The patch that this nanobody covers on its target, a DUF302 domain-containing protein from Advenella, is built almost entirely from helices. Lysines and acidic side chains share the surface with nonpolar ones, including proline, leucine and alanine, so a binder has both charges to pair with and hydrocarbon to cover.

The target sequence: MLSTFKRILVATSIIGMSILSNSASAQSPHQFKSAYSFEDTVSRLESGIKDKGMSVFAVIDHAEAAKNAGLTMPPTKVIIFGNPKAGTPLMVKYPALALDLPLRVLVNQDQSGVNVIMHPYQTAFNNLQLPVQDGEALGQAEKLVQKLVMQQ

The starting nanobody: QVQLQESGGGLVQPGGSLRLSCAASGDGFRILIAGWYRQAPGHQRELVAVKISEDLTFYTESVKGRFTISRDNARKMVYLQMNSLKPEDTAVYYCNADVIDLRDPDLPLDDYWGQGTQVTVSS

A model of the two together, with the target as the first chain:
């Protein structure tokens, strides 16, 4: 009777291959090198966002917050911005999106220059299993950020 | 260049209905966000309705169930059906649209406003 031993050996070989199924395809952040100084980059973003009829809700100055706590760090700001006419219908239909809206853009300075960093809106939509086509207006706002910080 | 022109305003009795139209003229664009705003004398302009898609609409609370925003993308028309009108709906109504440039859809949105149309609801 050989079926029991051969079946056990074959079965143990196959089980190990089913583990590889879910490397998350997290979207990488959008990252751009700014053509401008740190302060000019922030100023261009705030002014350009407002000029397109959107709101700047807050600017978080991490380096100033660090200084107020007796610490130091390189120049680092987060601009919180959006368009309520696009964001409000989205958050009413998909309440959990309010965790990830309005949009945020990070501006920081390192040895290589001034970086502008933001998550694609698709990251939040995919995590919530929402249809990414509903976020087209958010994608347009991301394109504005890129245009404002890159040379013409 | 995109221009918006409203029509369909007028005088109506309370309980009546009006349909506002907004024609977007020009070529090479698509409306992404359509909106209606209103401004009564002595008040700030307020949002009335916004439409991004069939399932992405918003109405200010005072018009819910009475007003319906719709659009015809092929004709580049935006509409506001206003039913059960009340005196407090009296205002100048403005069309607003955020558009995508079809020659380069990666360009940022531009938004446009109409000149407004008067709606008067009086007994």
């Amino acid at each position: 009777m050989l079926s029991t031993f051969k079946r056990i050996l074959v079965a143990t070989s196959i089980i190990g291959m089913s583990i590889l199924s879910n490397s998350a395809s997290a979207q990488s952040p959008h990252q751009f090198k700014s053509a401008y100084s740190f302060e000019d980059t922030v100023s261009r973003l705030e002014s350009g966002i407002k000029d397109k009829g959107m709101s700047v809700f807050a600017v978080i100055d991490h380096a100033e917050a660090a200084k107020n706590a007796g610490l130091t760090m390189p120049p680092t700001k987060v601009i919180i911005f959006g368009n309520p006419k696009a964001g409000t219908p989205l958050m009413v239909k998909y309440p959990a999106l309010a965790l990830d809206l309005p949009l945020r853009v990070l501006v920081n300075q390192d040895q290589s220059g001034v970086n502008v960093i933001m998550h694609p809106y698709q990251t939040a939509f995919n995590n919530l299993q929402l249809p990414v086509q509903d976020g087209e207006a958010l994608g347009q706002a991301e394109k504005l950020v890129q245009k404002l910080v890159m040379q013409q | 260049q995109v221009q918006l022109q409203e029509s369909g305003g007028g005088l109506v009795q309370p309980g009546g209905s009006l349909r506002l139209s907004c024609a977007a003229s020009g070529d090479g664009f698509r409306i992404l966000i359509a909106g209606w705003y209103r401004q009564a004398p002595g008040h700030q302009r307020e949002l009335v309705a916004v439409k991004i898609s069939e399932d992405l609409t918003f109405y200010t609370e005072s018009v819910k169930g009475r007003f319906t925003i719709s659009r015809d993308n092929a004709r580049k028309m935006v509409y506001l059906q206003m039913n059960s009108l009340k005196p407090e709906d009296t205002a100048v109504y403005y069309c607003n649209a955020d558009v995508i440039d079809l020659r380069d859809p990666d360009l940022p949105l531009d938004d446009y406003w109409g000149q407004g149309t008067q709606v008067t609801v009086s007994s």

Every structure and binding effect described here comes from computation, and none has been measured at the bench. Residues are numbered sequentially along each chain, without an antibody numbering scheme.

All three binding loops take part at the start. CDR1 reaches the target's Lys85, Glu136 and Ala137. CDR2 lies along the helix from Lys85 to Lys93 and meets Asp134, while CDR3 covers Gln140 and Leu144 and pairs its aspartates with target lysines. Each round makes substitutions in the current lead, the best design so far.

Round 1 tries L107E in CDR3, where the leucine only grazes the target's Gln140 and Lys147. The prediction is essentially unchanged, and the starting design remains the current lead. The glutamate forms a salt bridge with Lys147, but an exposed charge pair may gain little over the contacts both partners already make with water.

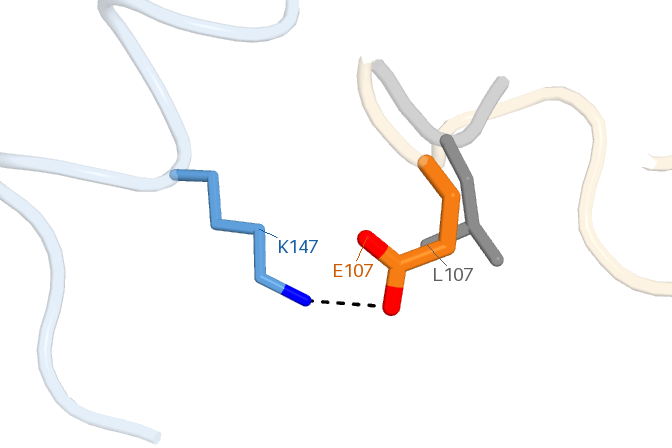
L107E beside target Lys147, with the old side chain in gray, the new one in orange and the target in blue. Only one of the repeated predictions is pictured each time, with dashes for its possible hydrogen bonds; the text counts only contacts that most of the models share.

Round 2 moves to CDR1 with L32F+I33L. The binder's Leu32 rests against target Glu136 and Ala137, and its Ile33 against Lys85. The pair comes out behind in the prediction. Phe32 keeps the leucine's partners and adds Gln140, while Leu33 leaves Lys85 and only brushes Ala137. That lost packing could be the cost, though the two substitutions cannot be judged separately.

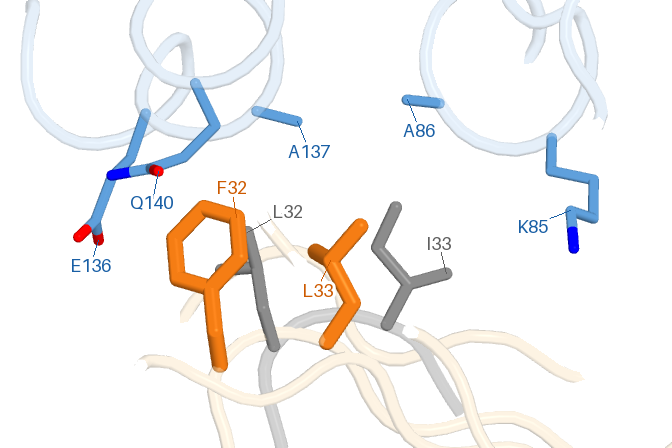
L32F+I33L with target Lys85, Glu136, Ala137 and Gln140.

In round 3, I33S+T57I replaces the isoleucine that touches target Lys85 and a CDR2 threonine that scarcely reaches Pro89. This variant is a poorer predicted binder. Neither new side chain holds a lasting contact with the target, and the binder's Phe58 and Pro105 lose contacts with Thr88 and Lys143. Serine may be too small to stand in for Ile33, but T57I could also contribute.

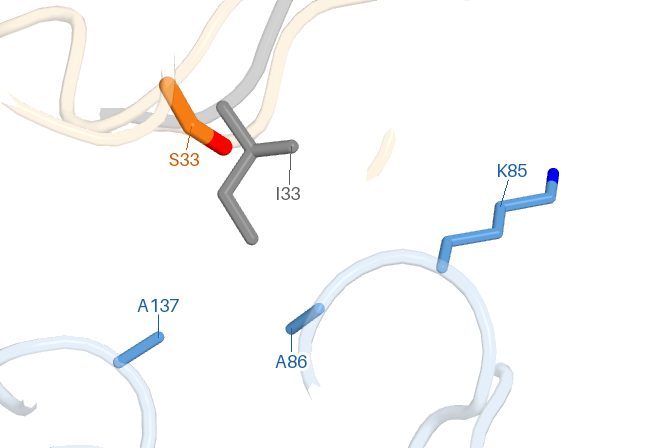
I33S near target Lys85, Ala86 and Ala137.

Round 4 tests F58Y, adding a hydroxyl to a CDR2 ring that lies over target Thr88, Pro89 and Val92. The substitution is computed to be favorable and joins the current lead. Tyr58 stays on Pro89 and Val92 but gives up Thr88. Nearby, the binder's Ser53 now packs against and hydrogen-bonds to target Asp134, and its Asp55 gains a backbone hydrogen bond with Lys93. Since the hydroxyl shows no bond to the target, the benefit may come from how the whole loop settles.

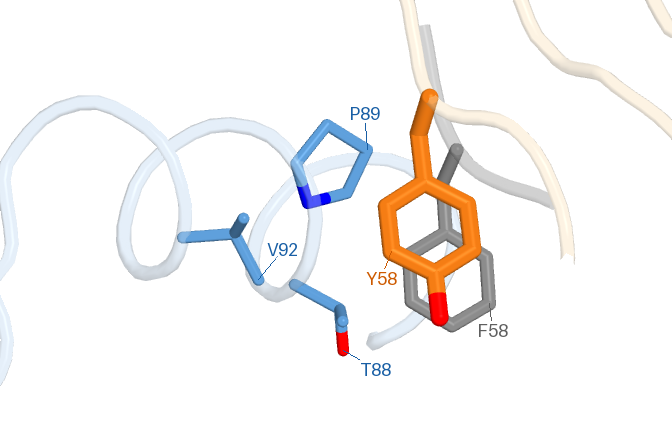
F58Y with target Thr88, Pro89 and Val92.

Round 5 makes L56Y at a CDR2 leucine that sits among the target's Pro89, Leu90, Lys93 and Asp134. The design comes out far behind in the prediction. Tyr56 hydrogen-bonds to target Tyr94 and Asp134 but loses Pro89 and Leu90, and the contacts that Ser53 and Asp55 have just gained disappear. The new polar bonds apparently cannot repay the lost nonpolar packing and the disturbance to the loop.

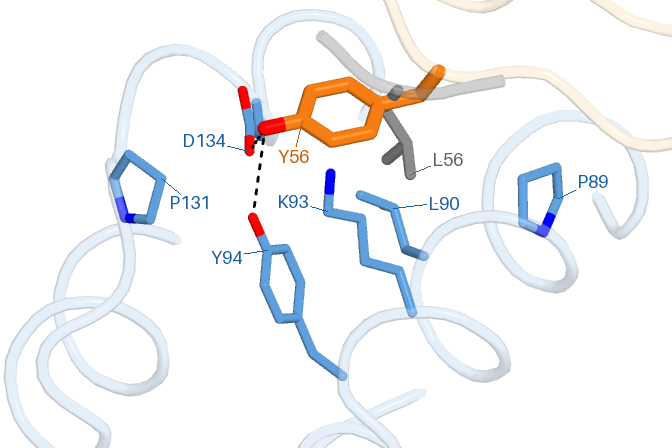
L56Y among target Pro89, Leu90, Lys93, Tyr94 and Asp134.

With D111E, round 6 lengthens a CDR3 aspartate that is only just within reach of target Lys85. The computed effect is neutral, so the substitution is not kept. Glu111 makes a salt bridge with Lys85, while the binder's Asp104 loses one with Lys147. The gain and the loss may simply cancel.

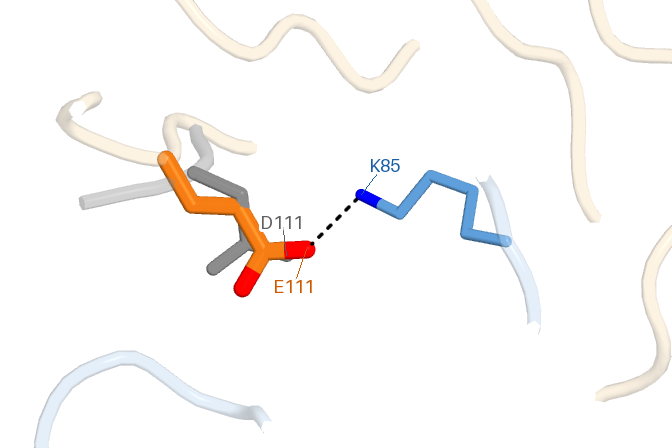
D111E next to target Lys85.

Round 7 brings L32Y+I33V to the CDR1 residues that cover the target's Glu136, Ala137 and Lys85. The combination is computed to be unfavorable. Both new side chains keep their predecessors' partners, and Tyr32 adds a hydrogen bond to the backbone of Ala137. The local contacts offer no explanation, although the binder's Ser53 lets go of target Asp134, which might matter.

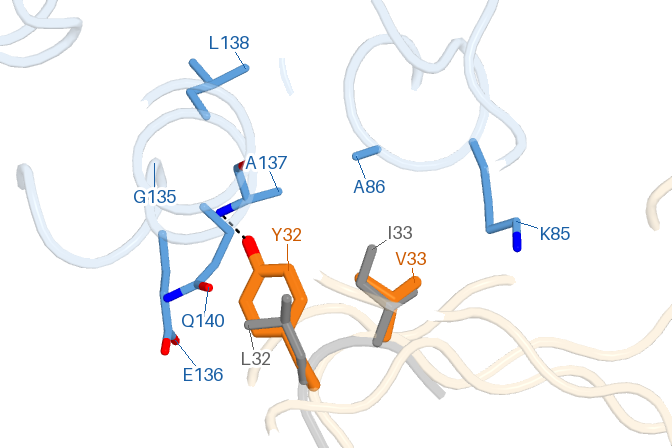
L32Y+I33V with target Lys85, Glu136, Ala137 and their neighbors.

Round 8 tries I52L in CDR2, where the binder's Ile52 covers target Ala86, Pro89 and Leu90. The variant comes out level in the prediction, and isoleucine stays. Leu52 holds Ala86 and Pro89 but no longer reaches Leu90. A nonpolar side chain of the same size seems to do most of the same job.

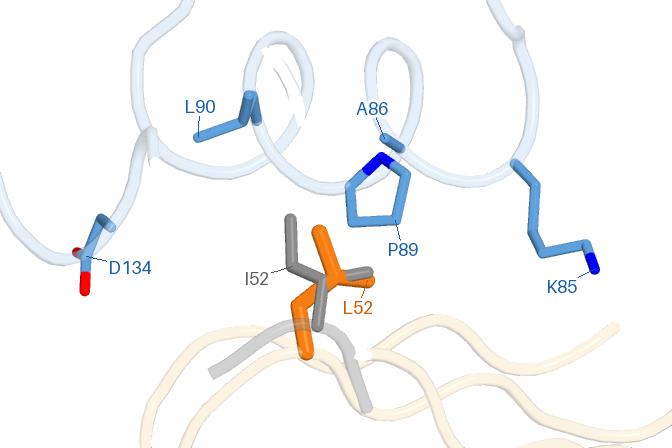
I52L against target Ala86, Pro89 and Leu90.

In round 9, P105K replaces a CDR3 proline whose backbone hydrogen-bonds to target Gln140 in the current lead. Predicted binding hardly moves, and the proline is retained. Lys105 lacks that bond and merely skims target Lys143, which suggests that little depends on this side chain.

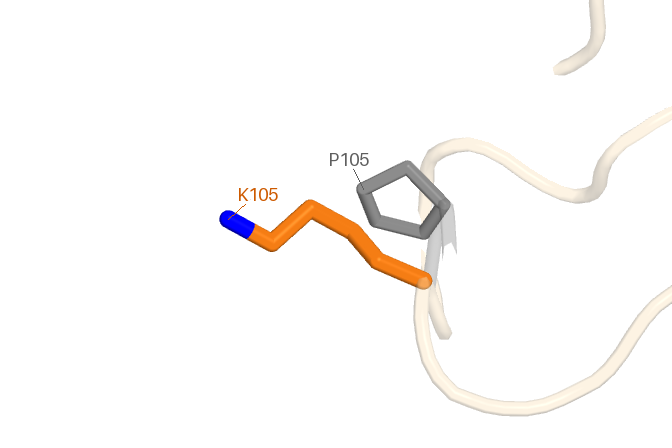
P105K, with no target residue close enough to be drawn.

Round 10 combines V50D+L107T. The binder's Val50 leans on target Lys85, and its Leu107 lightly touches Gln140 and Lys147. The result is a poorer predicted binder. Asp50 lies against Lys85 without forming a salt bridge, Thr107 remains peripheral, and the binder's Ser53 loses Asp134, though some contacts appear elsewhere. Taking a carboxylate out of water without pairing it is a plausible cost, but V50D is not tested alone.

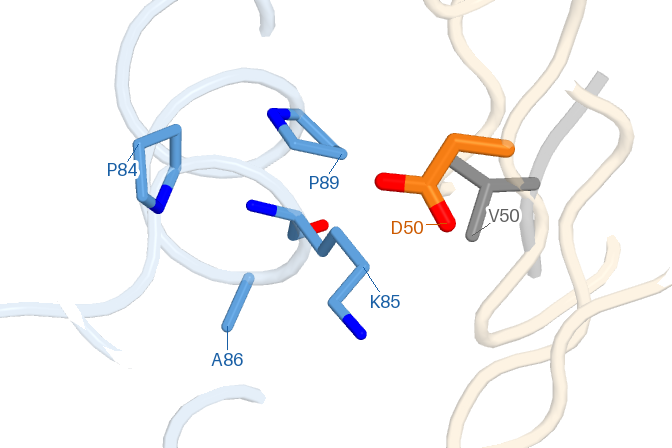
V50D near target Pro84, Lys85, Ala86 and Pro89.

Round 11 tests L56I, moving the branch point of the side chain that meets target Pro89, Leu90, Lys93 and Asp134. It comes out ahead in the prediction, so the current lead now carries F58Y+L56I. Ile56 keeps Pro89, Lys93 and Asp134 and touches target Tyr94 in place of Leu90. Its shape probably suits this spot better, even though the binder's Asp55 now sits close to the like charge of Asp134.

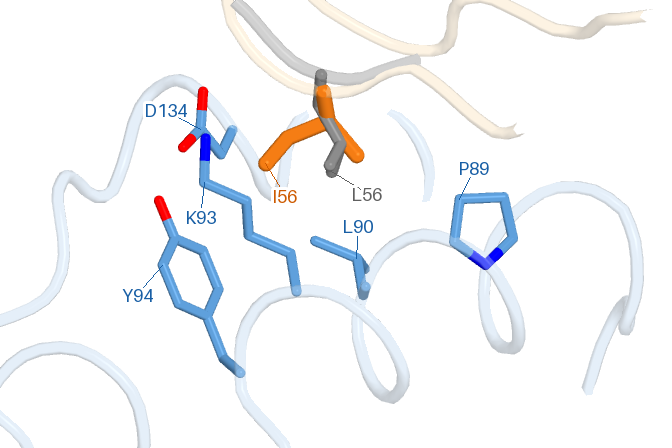
L56I among target Pro89, Leu90, Lys93, Tyr94 and Asp134.

S53T, in round 12, adds a methyl group to the CDR2 serine that nestles against target Asp134 and hydrogen-bonds to it. The change is computed to be unfavorable. Thr53 keeps the hydrogen bond but not the packing, and target Leu90 now touches the binder's Ile56 instead of its Ile52. There may be too little room here for a branched side chain.

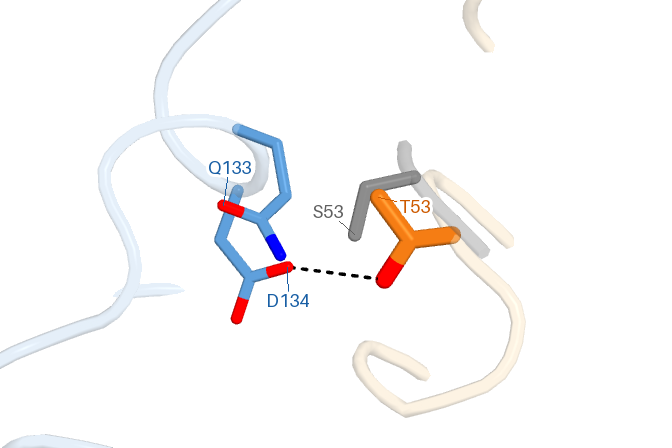
S53T beside target Gln133 and Asp134.

Round 13 makes L32D, at a leucine now lying across the target's Glu136, Ala137 and Gln140. In the prediction, this design falls behind the current lead. Asp32 makes only glancing contact with Ala137 and Gln140. The binder also loses the salt bridge from Arg30 to Glu136 and the hydrogen bond from Ser53 to Asp134. A short acid probably covers this surface poorly and may be repelled by Glu136.

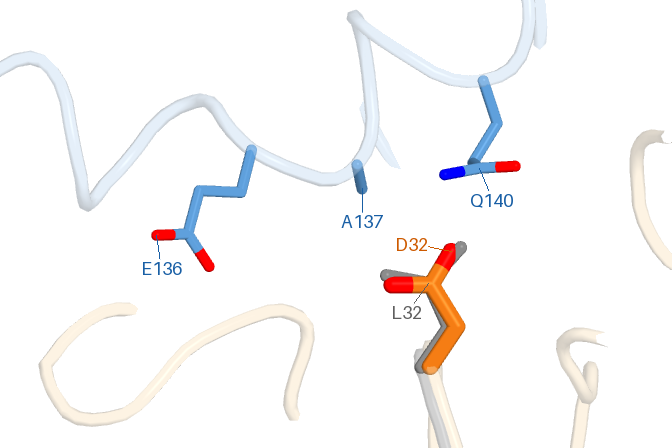
L32D with target Glu136, Ala137 and Gln140.

Round 14 tries I56H, replacing the isoleucine that touches target Pro89, Lys93, Tyr94 and Asp134. This is a far poorer predicted binder. Like tyrosine before it, histidine hydrogen-bonds to Tyr94 and Asp134 and loses Pro89. The binder's Ile33 and Val50 also come away from target Lys85. With two different polar rings behaving alike, the likely lesson is that this position needs an aliphatic side chain against Pro89.

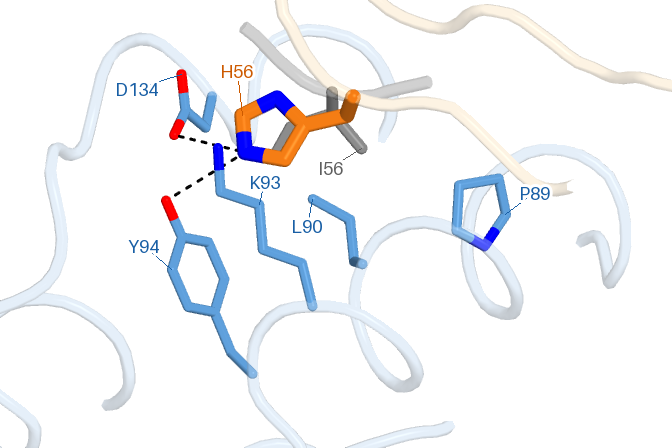
I56H among target Pro89, Leu90, Lys93, Tyr94 and Asp134.

Round 15 changes two loops with D55S+L109A. In CDR2, Asp55 sits near the target's Asp134, and in CDR3, Leu109 has no stable contact with the target at this point. The variant is a better predicted binder, and both substitutions enter the current lead. Ser55 hydrogen-bonds to Asp134, while Ala109 packs against target Gln140 and makes backbone hydrogen bonds with it and with target Lys52. The binder's Leu107 and Pro108 gain packing too, although its Asp106 loses a salt bridge and CDR1 sheds some contact. Relief of charge repulsion and a closer fit of CDR3 are both plausible reasons, and this round cannot separate them.

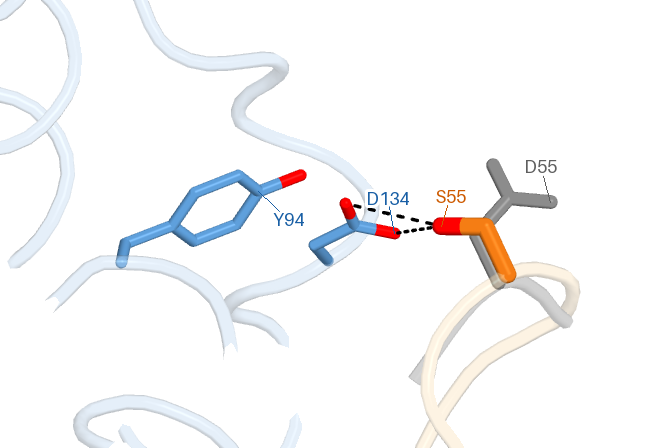
D55S beside target Tyr94 and Asp134.

Round 16 tests L107M+P108R in CDR3, where Leu107 now rests on target Lys147 and Pro108 on Lys143, Leu144 and Lys147. The pair comes out behind in the prediction. Met107 only brushes the target, Arg108 keeps Lys147 but approaches the positive charge of target Lys52, and the binder's Ala109 loses Gln140. Repulsion, lost packing and the removal of a loop-stiffening proline could each play a part.

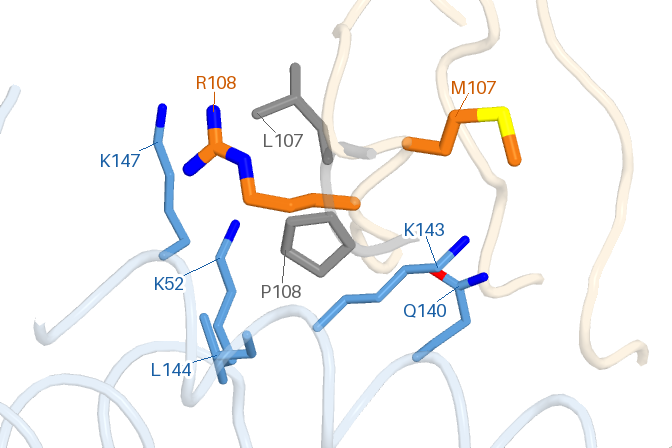
L107M+P108R with target Lys52, Gln140, Lys143, Leu144 and Lys147.

In round 17, I100V trims a CDR3 side chain that lies against target Gln140. The prediction is about the same, so isoleucine is kept. Val100 hardly reaches Gln140, suggesting that this particular contact contributes little.

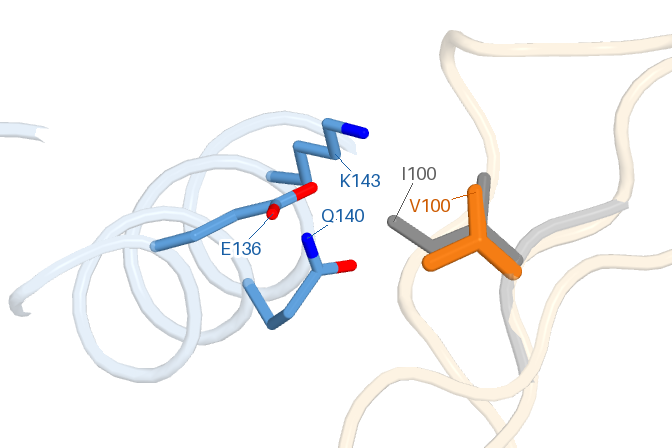
I100V near target Glu136, Gln140 and Lys143.

Round 18 pairs F29Y+D106S. Phe29 in CDR1 has no consistent target contact, and Asp106 in CDR3 only grazes target Lys143. Together they are computed to be neutral, and the current lead stands. Tyr29 stays off the target and Ser106 skims Lys143 and Lys147, so both positions are probably too peripheral for these changes to register.

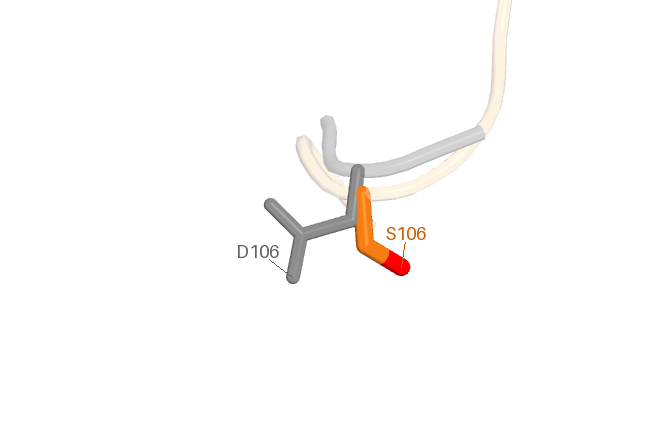
D106S, with no target residue near enough to be drawn.

The best design overall is the one from round 15, carrying D55S+L56I+F58Y+L109A. It is a far better predicted binder than the starting nanobody, and its interface is modelled with confidence.

Its sequence: QVQLQESGGGLVQPGGSLRLSCAASGDGFRILIAGWYRQAPGHQRELVAVKISESITYYTESVKGRFTISRDNARKMVYLQMNSLKPEDTAVYYCNADVIDLRDPDLPADDYWGQGTQVTVSS

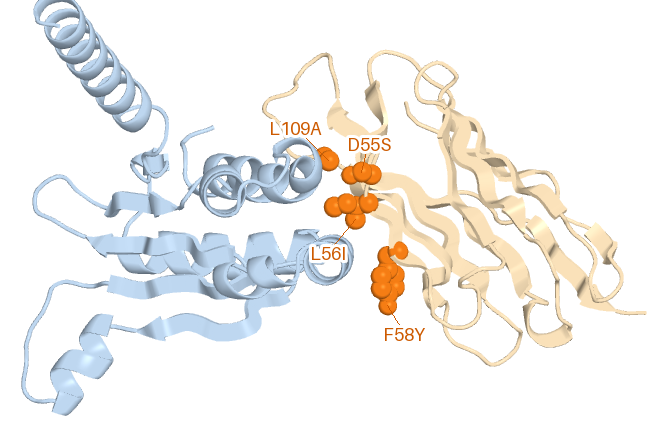
The final complex, with the target in pale blue, the binder in pale orange and the side chains that differ from the start as orange spheres.

What the predictions favor against this target begins with a closely fitted CDR2. Binder position 56 needs an aliphatic side chain against target Pro89, with isoleucine the best of those tried. Position 52 accepts isoleucine or leucine, and position 58 prefers tyrosine to phenylalanine. Facing target Asp134, the favored design has small, uncharged hydrogen-bond donors: serine does better than threonine at 53, and serine at 55 is favored in combination with alanine at 109.

In the other loops, the predictions favor keeping the binder's Leu32 on the surface near target Glu136, with Arg30 supplying the opposite charge. Ile33, Val50 and Pro108 also look worth preserving, though each is changed only alongside another residue. In CDR3, the best design sets Pro108 against target Leu144 and its neighboring lysines, and Ala109 against Gln140. The binder's Asp98 and Asp110, never varied, pair with target Lys85 and Lys52.

The predictions argue most strongly against polar rings at binder position 56. They also suggest avoiding acids beside the target's Asp134 or Glu136, and a positive charge beside its Lys52. Extra salt bridges from binder positions 107 and 111 bring no clear computed gain, and a new hydrogen bond appears to be a poor trade when it costs nonpolar packing around target Pro89.